# Nanobody substitutions against a WYL domain-containing protein from Nitrospirota

Target sequence: MVTSYDIWQVVTNAIQETKIVMLSYRKQNGEIVSHQVVPIDILVRMRTDGRRVEYLFGHRLDFPFRERGGRTERSFLLEKILAIRATEHRFHPTEYVDLTSTQPRWFIPRKWAEQIKKVA

Starting nanobody, numbered sequentially along the chain: DVQLVESGGGVVQPGGSLRLSCVASGYSISYADMGWYRQAPGKEREKVAHITVVGVITYADSAKGRFTISRDESKNTVYLQMNSLRPEDTAAYYCRAYVFKTGKHYWGQGTLVTVSS

A model of the two together, with the target as the first chain:
């Protein structure tokens, strides 16, 4: 069983290294599906009952999201992620976030804006 | 292109063992969900075992405790170790893949397993 700590480690490293991740996810109906995801951040919510709920926010790369108007953004409830790993494939942050105008408020620290400026 | 080739089927006595192999080509199994299905005469094809791209394994109730799915990425091969075989396990066994690069499902040609005394 993968722990929340293990997911945080994989996601943090993948974001910092700009690596695409693969994950397996338990859907509401109990079905297990797998996704190729560009990890963007972890979102933390506090529910009114005091429960801490954590989501992986990212872009799903697998078809058929293109058929649904091109929206690829997804939030994956961490407690439903059964396993996750980084791949050797990288992504370019500028394809997914605007780093030139507004500084996003990231929960997971990264140096994407600095990395783009250093690579010329 | 994408191709799956099963092997290892045969005739075996009840209580015996067989290991099925599914050699994949045209893609890396490191980027696919893989599974074994079977179809007995007169029955619908049913899932036996499944392993996801990140190693999450599930089994049909009829296979739990007796069958083991595994993979060897260096040989691009998925296995089904079948122990304690019973006559009701007699079926054609098929390898199935969901390949992330193509977004499509693929099937092998099947390998026949017969369990009889």
């Amino acid at each position: 069983m993968v722990t929340s700590y293990d997911i945080w480690q994989v996601v943090t490293n993948a974001i910092q290294e700009t690596k695409i991740v693969m994950l397996s996810y338990r859907k509401q109906n109990g079905e297990i599906v797998s996704h190729q995801v560009v990890p963007i951040d972890i979102l933390v919510r506090m529910r009114t009952d005091g429960r801490r709920v954590e989501y992986l926010f990212g872009h799903r790369l697998d078809f058929p999201f293109r058929e649904r108007g091109g929206r690829t953004e997804r939030s994956f409830l961490l407690e439903k992620i059964l396993a996750i790993r980084a791949t050797e494939h990288r992504f370019h942050p500028t394809e997914y976030v605007d780093l030139t105008s507004t500084q996003p408020r990231w929960f997971i620290p990264r140096k994407w804006a600095e990395q783009i400026k250093k690579v010329a | 292109d994408v191709q799956l080739v099963e092997s290892g089927g045969g005739v075996v006595q009840p209580g015996g063992s067989l290991r099925l192999s599914c050699v994949a080509s045209g893609y890396s199994i490191s980027y696919a969900d893989m599974g074994w299905y079977r179809q007995a005469p007169g029955k619908e094809r049913e899932k036996v075992a499944h392993i996801t791209v990140v190693g999450v394994i599930t089994y049909a109730d009829s296979a739990k405790g007796r069958f083991t799915i595994s993979r060897d990425e260096s040989k691009n091969t998925v296995y089904l170790q079948m122990n304690s075989l019973r006559p009701e396990d007699t079926a054609a066994y098929y390898c199935r893949a969901y390949v992330f690069k193509t977004g499509k499902h693929y099937w092998g040609q099947g390998t026949l397993v017969t369990v009889s005394s």

All structures and binding effects described here were predicted by computation, and none was measured in the laboratory.

## D to S at position 33, F to L at position 100

D to S at position 33 with F to L at position 100: a far worse predicted binder than the starting design, the initial reference. In CDR1, D33 had hydrogen-bonded to target S34, while F100 in CDR3 had rested against target M22, S34 and H35. The variant could not be placed reliably on the target. Both replacements were smaller and may have fallen short of these strand residues, but their effects could not be separated.

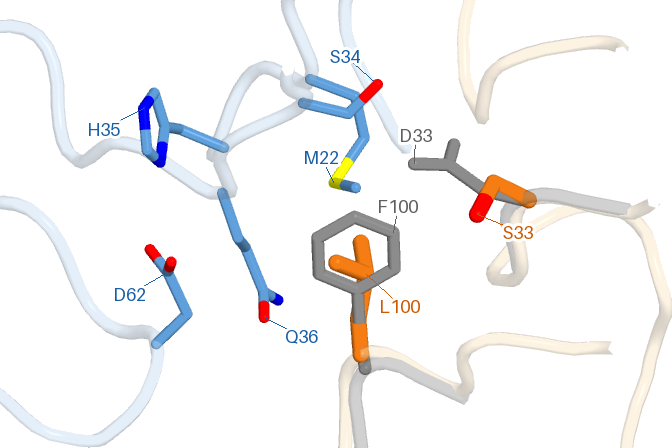
D33S and F100L overlaid on the earlier pose near target M22, S34 and H35, with old side chains gray, new ones orange and target residues blue. The close-ups each come from a single predicted structure, whose polar contacts are dashed; only those that persist from model to model count as bonds in the text.

## V to A at position 54, T to N at position 58

Where V to A at position 54 and T to N at position 58 were made, predicted affinity fell sharply, and no dependable binding mode emerged. In CDR2, V54 had nestled against target M22, L23, S24, A83 and R85, whereas T58 only grazed target I32. Lost hydrophobic bulk at position 54 was the likelier cause, though it was not isolated.

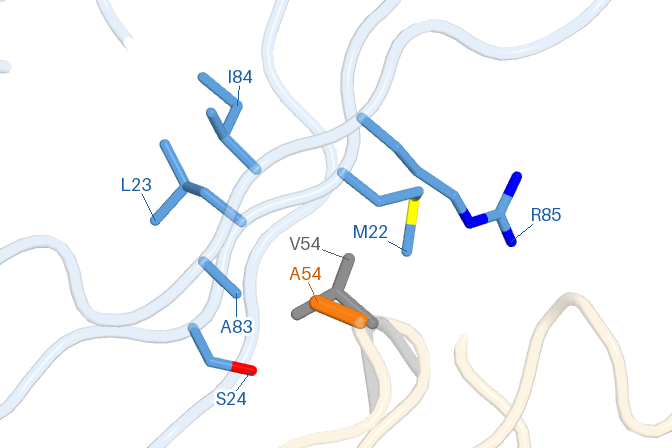
V54A overlaid on the earlier pose near target M22, L23, A83 and R85.

## Y to H at position 31

Carrying Y to H at position 31, the binder was severely impaired in predicted binding relative to the reference. Y31 in CDR1 had leaned on target T87 and H89, and the variant's placement was uncertain. The smaller, more polar histidine ring probably covered this surface less well.

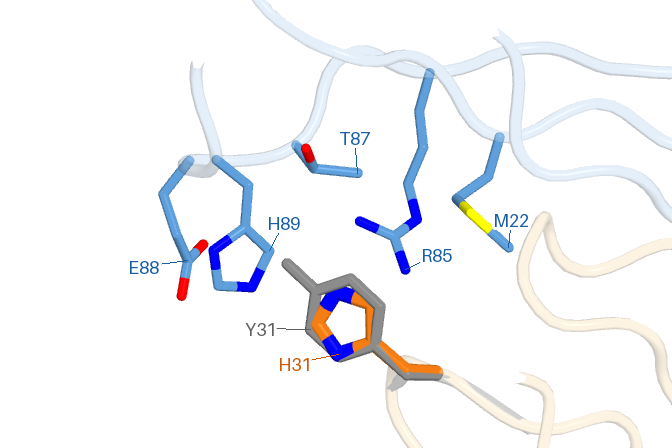
Y31H overlaid on the earlier pose near target T87 and H89.

## F to M at position 100, K to R at position 101

F to M at position 100 with K to R at position 101: a better predicted binder, and the new reference. M100 kept the contacts with target M22 and H35 and exchanged S34 for Q36 and D62, perhaps because its flexible chain followed the surface better than a ring. K101 had no stable partner, and R101 only brushed target D62 and P64.

CDR1 also rearranged. D33 gained packing and a hydrogen bond to the backbone of target S34, Y31 traded packing on target T87 and H89 for M22, and S30 lost its backbone hydrogen bond to target R85. Neither substitution could be credited alone.

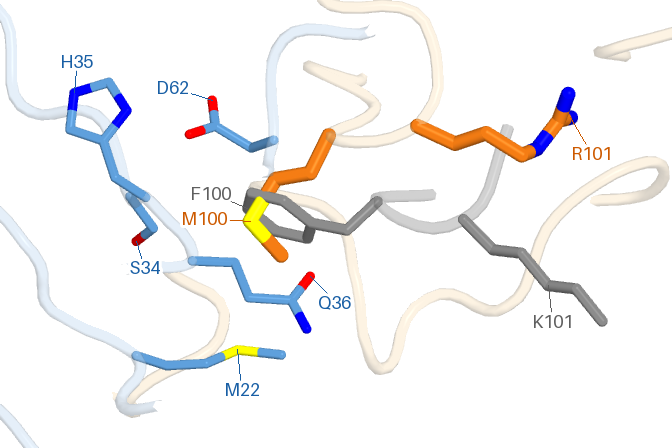
F100M and K101R beside target M22, H35, Q36 and D62.

## V to T at position 53, M to L at position 100

Where V to T at position 53 and M to L at position 100 were made, predicted affinity dropped, so the reference stood. In CDR2, T53 retained valine's packing against target M22 and S34 and hydrogen-bonded to S34, but the backbone bond to target R85 disappeared. L100 touched target M22 and S34 while losing H35, Q36 and D62. The shorter reach of branched leucine may have outweighed the new hydrogen bond.

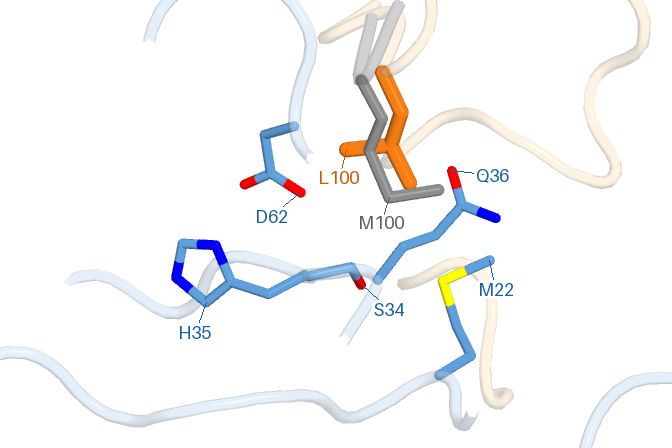
M100L beside target M22, S34, H35, Q36 and D62.

## Y to D at position 31, G to S at position 103

Carrying Y to D at position 31 and G to S at position 103, the binder was greatly weakened in predicted binding. In the reference, Y31 lay against target M22 and Q36 and hydrogen-bonded to H89; D31 held no lasting contact. S103 in CDR3 bonded to the backbone of target D62, which glycine had only skimmed. Elsewhere, V54 lost target L23 and I84, and Y98 lost target V33. As with histidine, removing the tyrosine probably did the damage, although S103 may have contributed.

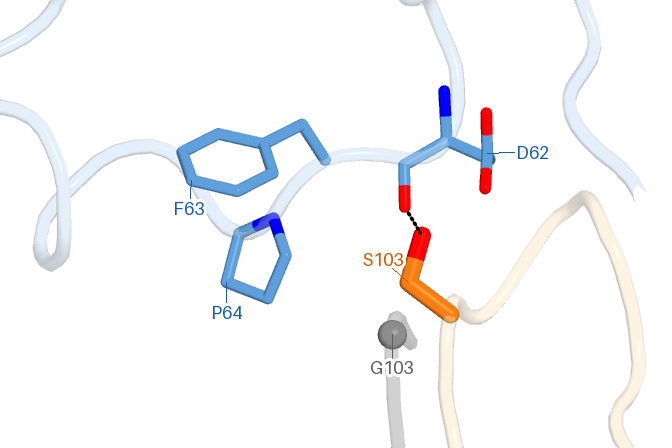
G103S beside target D62, F63 and P64.

## D to Y at position 33

D to Y at position 33: a much poorer predicted binder, with no reliable docking position. D33 had hydrogen-bonded to both the side chain and backbone of target S34. A compact carboxylate can accept both bonds, an arrangement that neither bulky tyrosine nor the earlier serine was likely to reproduce.

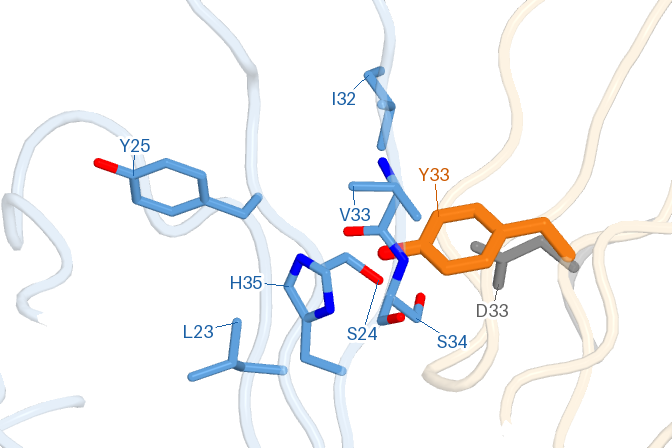
D33Y overlaid on the earlier pose near target I32, V33, S34 and H35.

## T to L at position 52

Where T to L at position 52 was made, predicted affinity fell steeply and the modelled complex became uncertain. T52 in CDR2 had both touched and hydrogen-bonded to target S24. Leucine removed the hydroxyl and added bulk, which probably suited this small polar partner poorly.

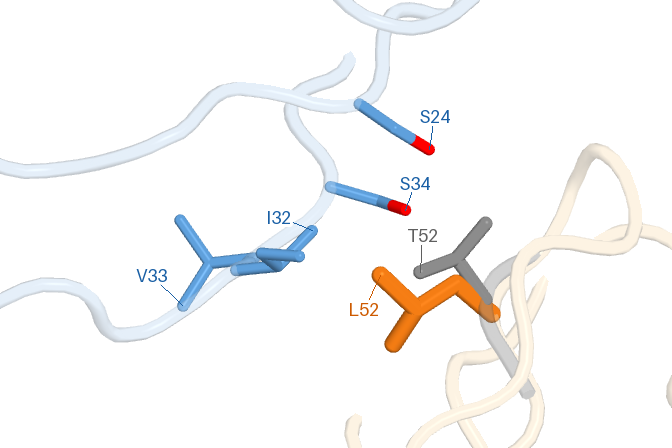
T52L beside target S24, I32 and S34.

## V to T at position 54

Carrying V to T at position 54, the binder was heavily impaired in predicted binding and had no well-defined pose. V54 had sat against target M22, L23, A83, I84 and R85. Threonine nearly matches valine in shape, so the likely cost was placing a hydroxyl in a largely nonpolar patch.

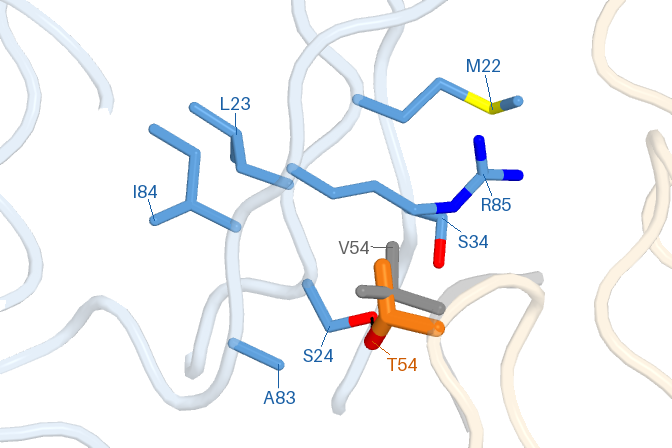
V54T beside target M22, L23, A83, I84 and R85.

## V to L at position 54, I to T at position 57

V to L at position 54 with I to T at position 57: a stronger predicted binder, carried forward as the reference. L54 met the same target residues as valine, and position 57 in CDR2 made no consistent contact before or after. T58 gained packing against target I32, while Y98 lost its contact with target V33 and its hydrogen bond to D62. Leucine may have filled the patch more completely, but the contacts did not establish which substitution helped.

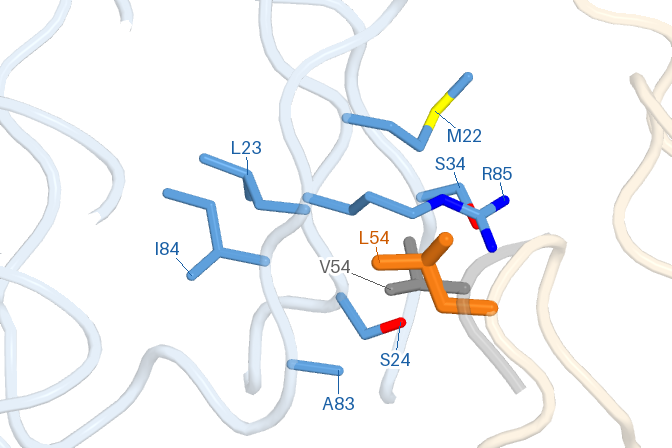
V54L beside target M22, L23, A83, I84 and R85.

## V to A at position 53, L to S at position 54

Where V to A at position 53 and L to S at position 54 were made, predicted affinity declined sharply. A53 kept target M22 and the backbone hydrogen bond that V53 now made to target S34, but no longer packed against S34. S54 only skimmed the patch that leucine had occupied. S30 recovered its backbone bond to target R85, which evidently could not offset the lost nonpolar packing.

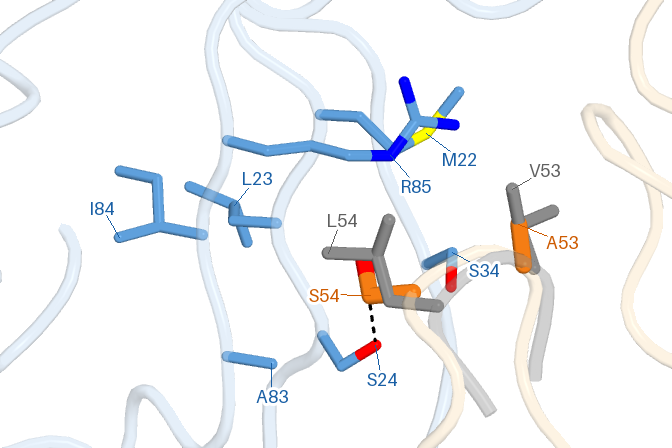
V53A and L54S beside target M22, L23, S34 and A83.

## V to T at position 53

Carrying V to T at position 53 alone, the binder was improved in predicted binding and became the reference. T53 preserved the packing against target M22 and S34 and the backbone bond to S34, while adding a side-chain hydrogen bond to that serine. Unlike at position 54, the hydroxyl found a partner. This suggested that L100 had caused the earlier decline when paired with T53, although the background had since changed.

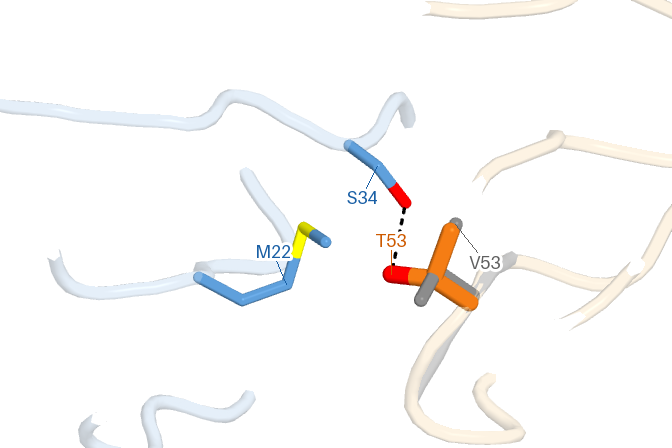
V53T beside target M22 and S34.

## T to Y at position 53, V to M at position 56

T to Y at position 53 with V to M at position 56: a far weaker predicted binder that could not be positioned with confidence. T53 had fitted closely against target M22 and S34, and V56 in CDR2 against target S24, I32 and L82. Either larger side chain could have crowded the target strands, and tyrosine probably also forfeited threonine's hydrogen bond.

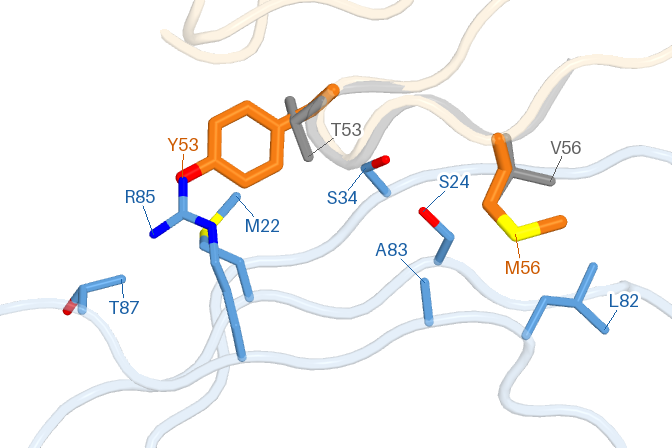
T53Y and V56M beside target M22, S24, S34 and L82.

## T to L at position 58

Where T to L at position 58 was made, predicted affinity was essentially preserved, and the reference kept threonine. Both side chains rested on target I32. Binder H50 gained packing and a hydrogen bond to the backbone of that residue without evident benefit. Position 58 thus appeared to tolerate either side chain.

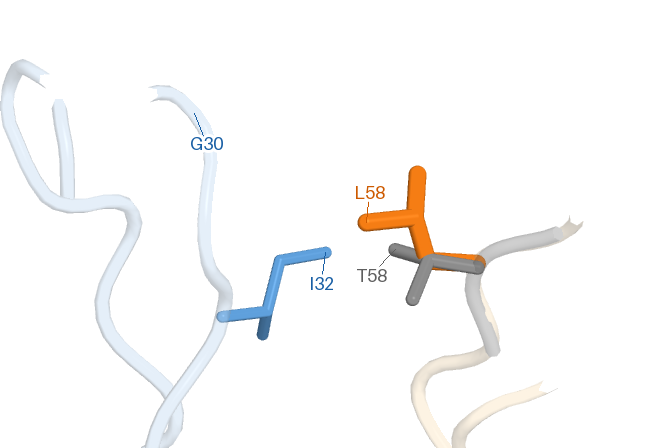
T58L beside target G30 and I32.

## L to F at position 54

Carrying L to F at position 54, the binder was strongly impaired in predicted binding. F54 contacted the same target residues as leucine, and Y98 regained its hydrogen bond to target D62. However, neighbouring T53 lost its packing and hydrogen bonds with target S34. The ring was probably too large, levering CDR2 away from that serine.

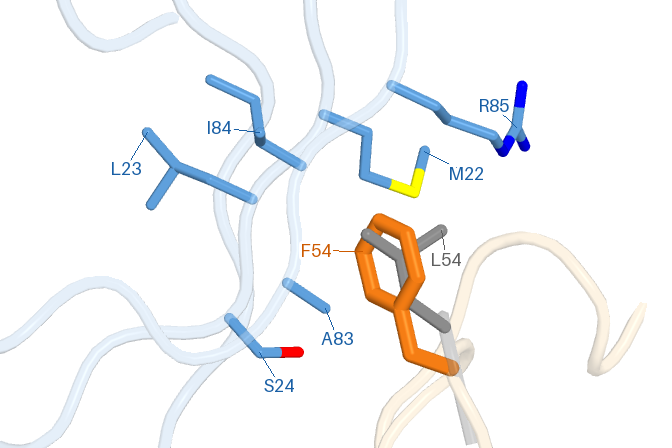
L54F beside target M22, L23, A83, I84 and R85.

## L to A at position 54, M to Y at position 100

L to A at position 54 with M to Y at position 100: a much worse predicted binder, without a trustworthy pose. Alanine probably underfilled the patch around target L23, A83 and I84, while tyrosine replaced a flexible chain lying across target M22, S34, H35 and Q36. Because phenylalanine had been accommodated at position 100, A54 was the stronger suspect, but neither substitution was tested alone.

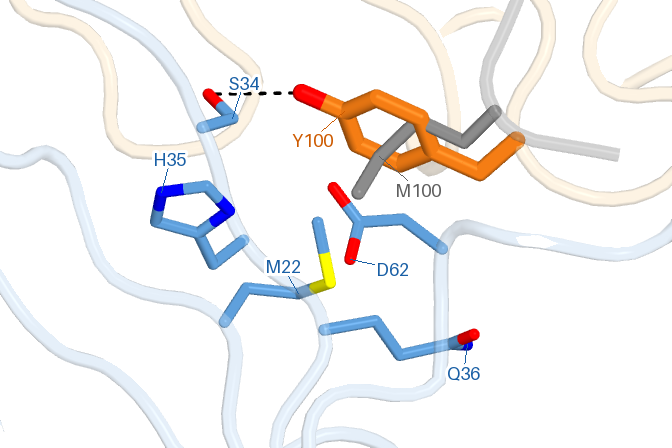
M100Y beside target M22, S34, H35 and Q36.

## The final design and the target's preferences

The best design carried V to T at position 53, V to L at 54, I to T at 57, F to M at 100 and K to R at 101. It was predicted to bind far better than the starting nanobody, through a confidently modelled interface.

Final sequence: DVQLVESGGGVVQPGGSLRLSCVASGYSISYADMGWYRQAPGKEREKVAHITTLGVTTYADSAKGRFTISRDESKNTVYLQMNSLRPEDTAAYYCRAYVMRTGKHYWGQGTLVTVSS

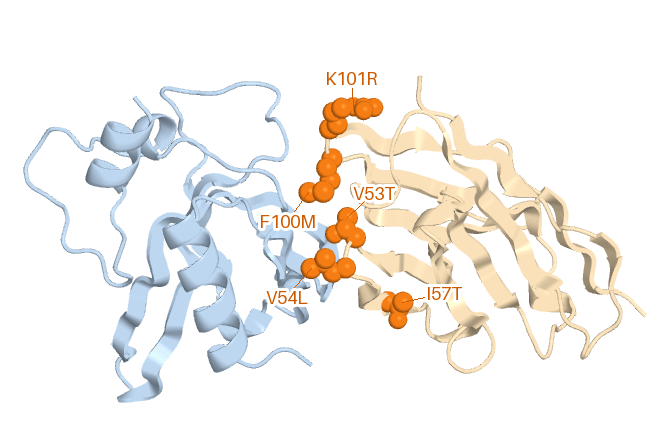
The final complex, with the target pale blue, the binder pale orange and side chains differing from the start as orange spheres.

The predictions favored a close fit to the target's strands, combining nonpolar packing with hydrogen bonds to its serines. Binder position 54 called for a medium aliphatic side chain, leucine or valine, against target M22, L23, A83, I84 and R85. Binder D33 and T53 supplied compact polar partners for target S34, and T52 did so for target S24. Binder Y31 spanned target M22, Q36 and H89, while V56 covered target S24, I32 and L82. Flexible methionine appeared to suit position 100, though it arrived together with R101, and position 58 accepted threonine or leucine.

The predictions argued against small, polar or aromatic residues at position 54, against replacing Y31, and against added bulk at positions 33 and 52 and probably 53. New hydrogen bonds appeared useful only when the surrounding packing was retained.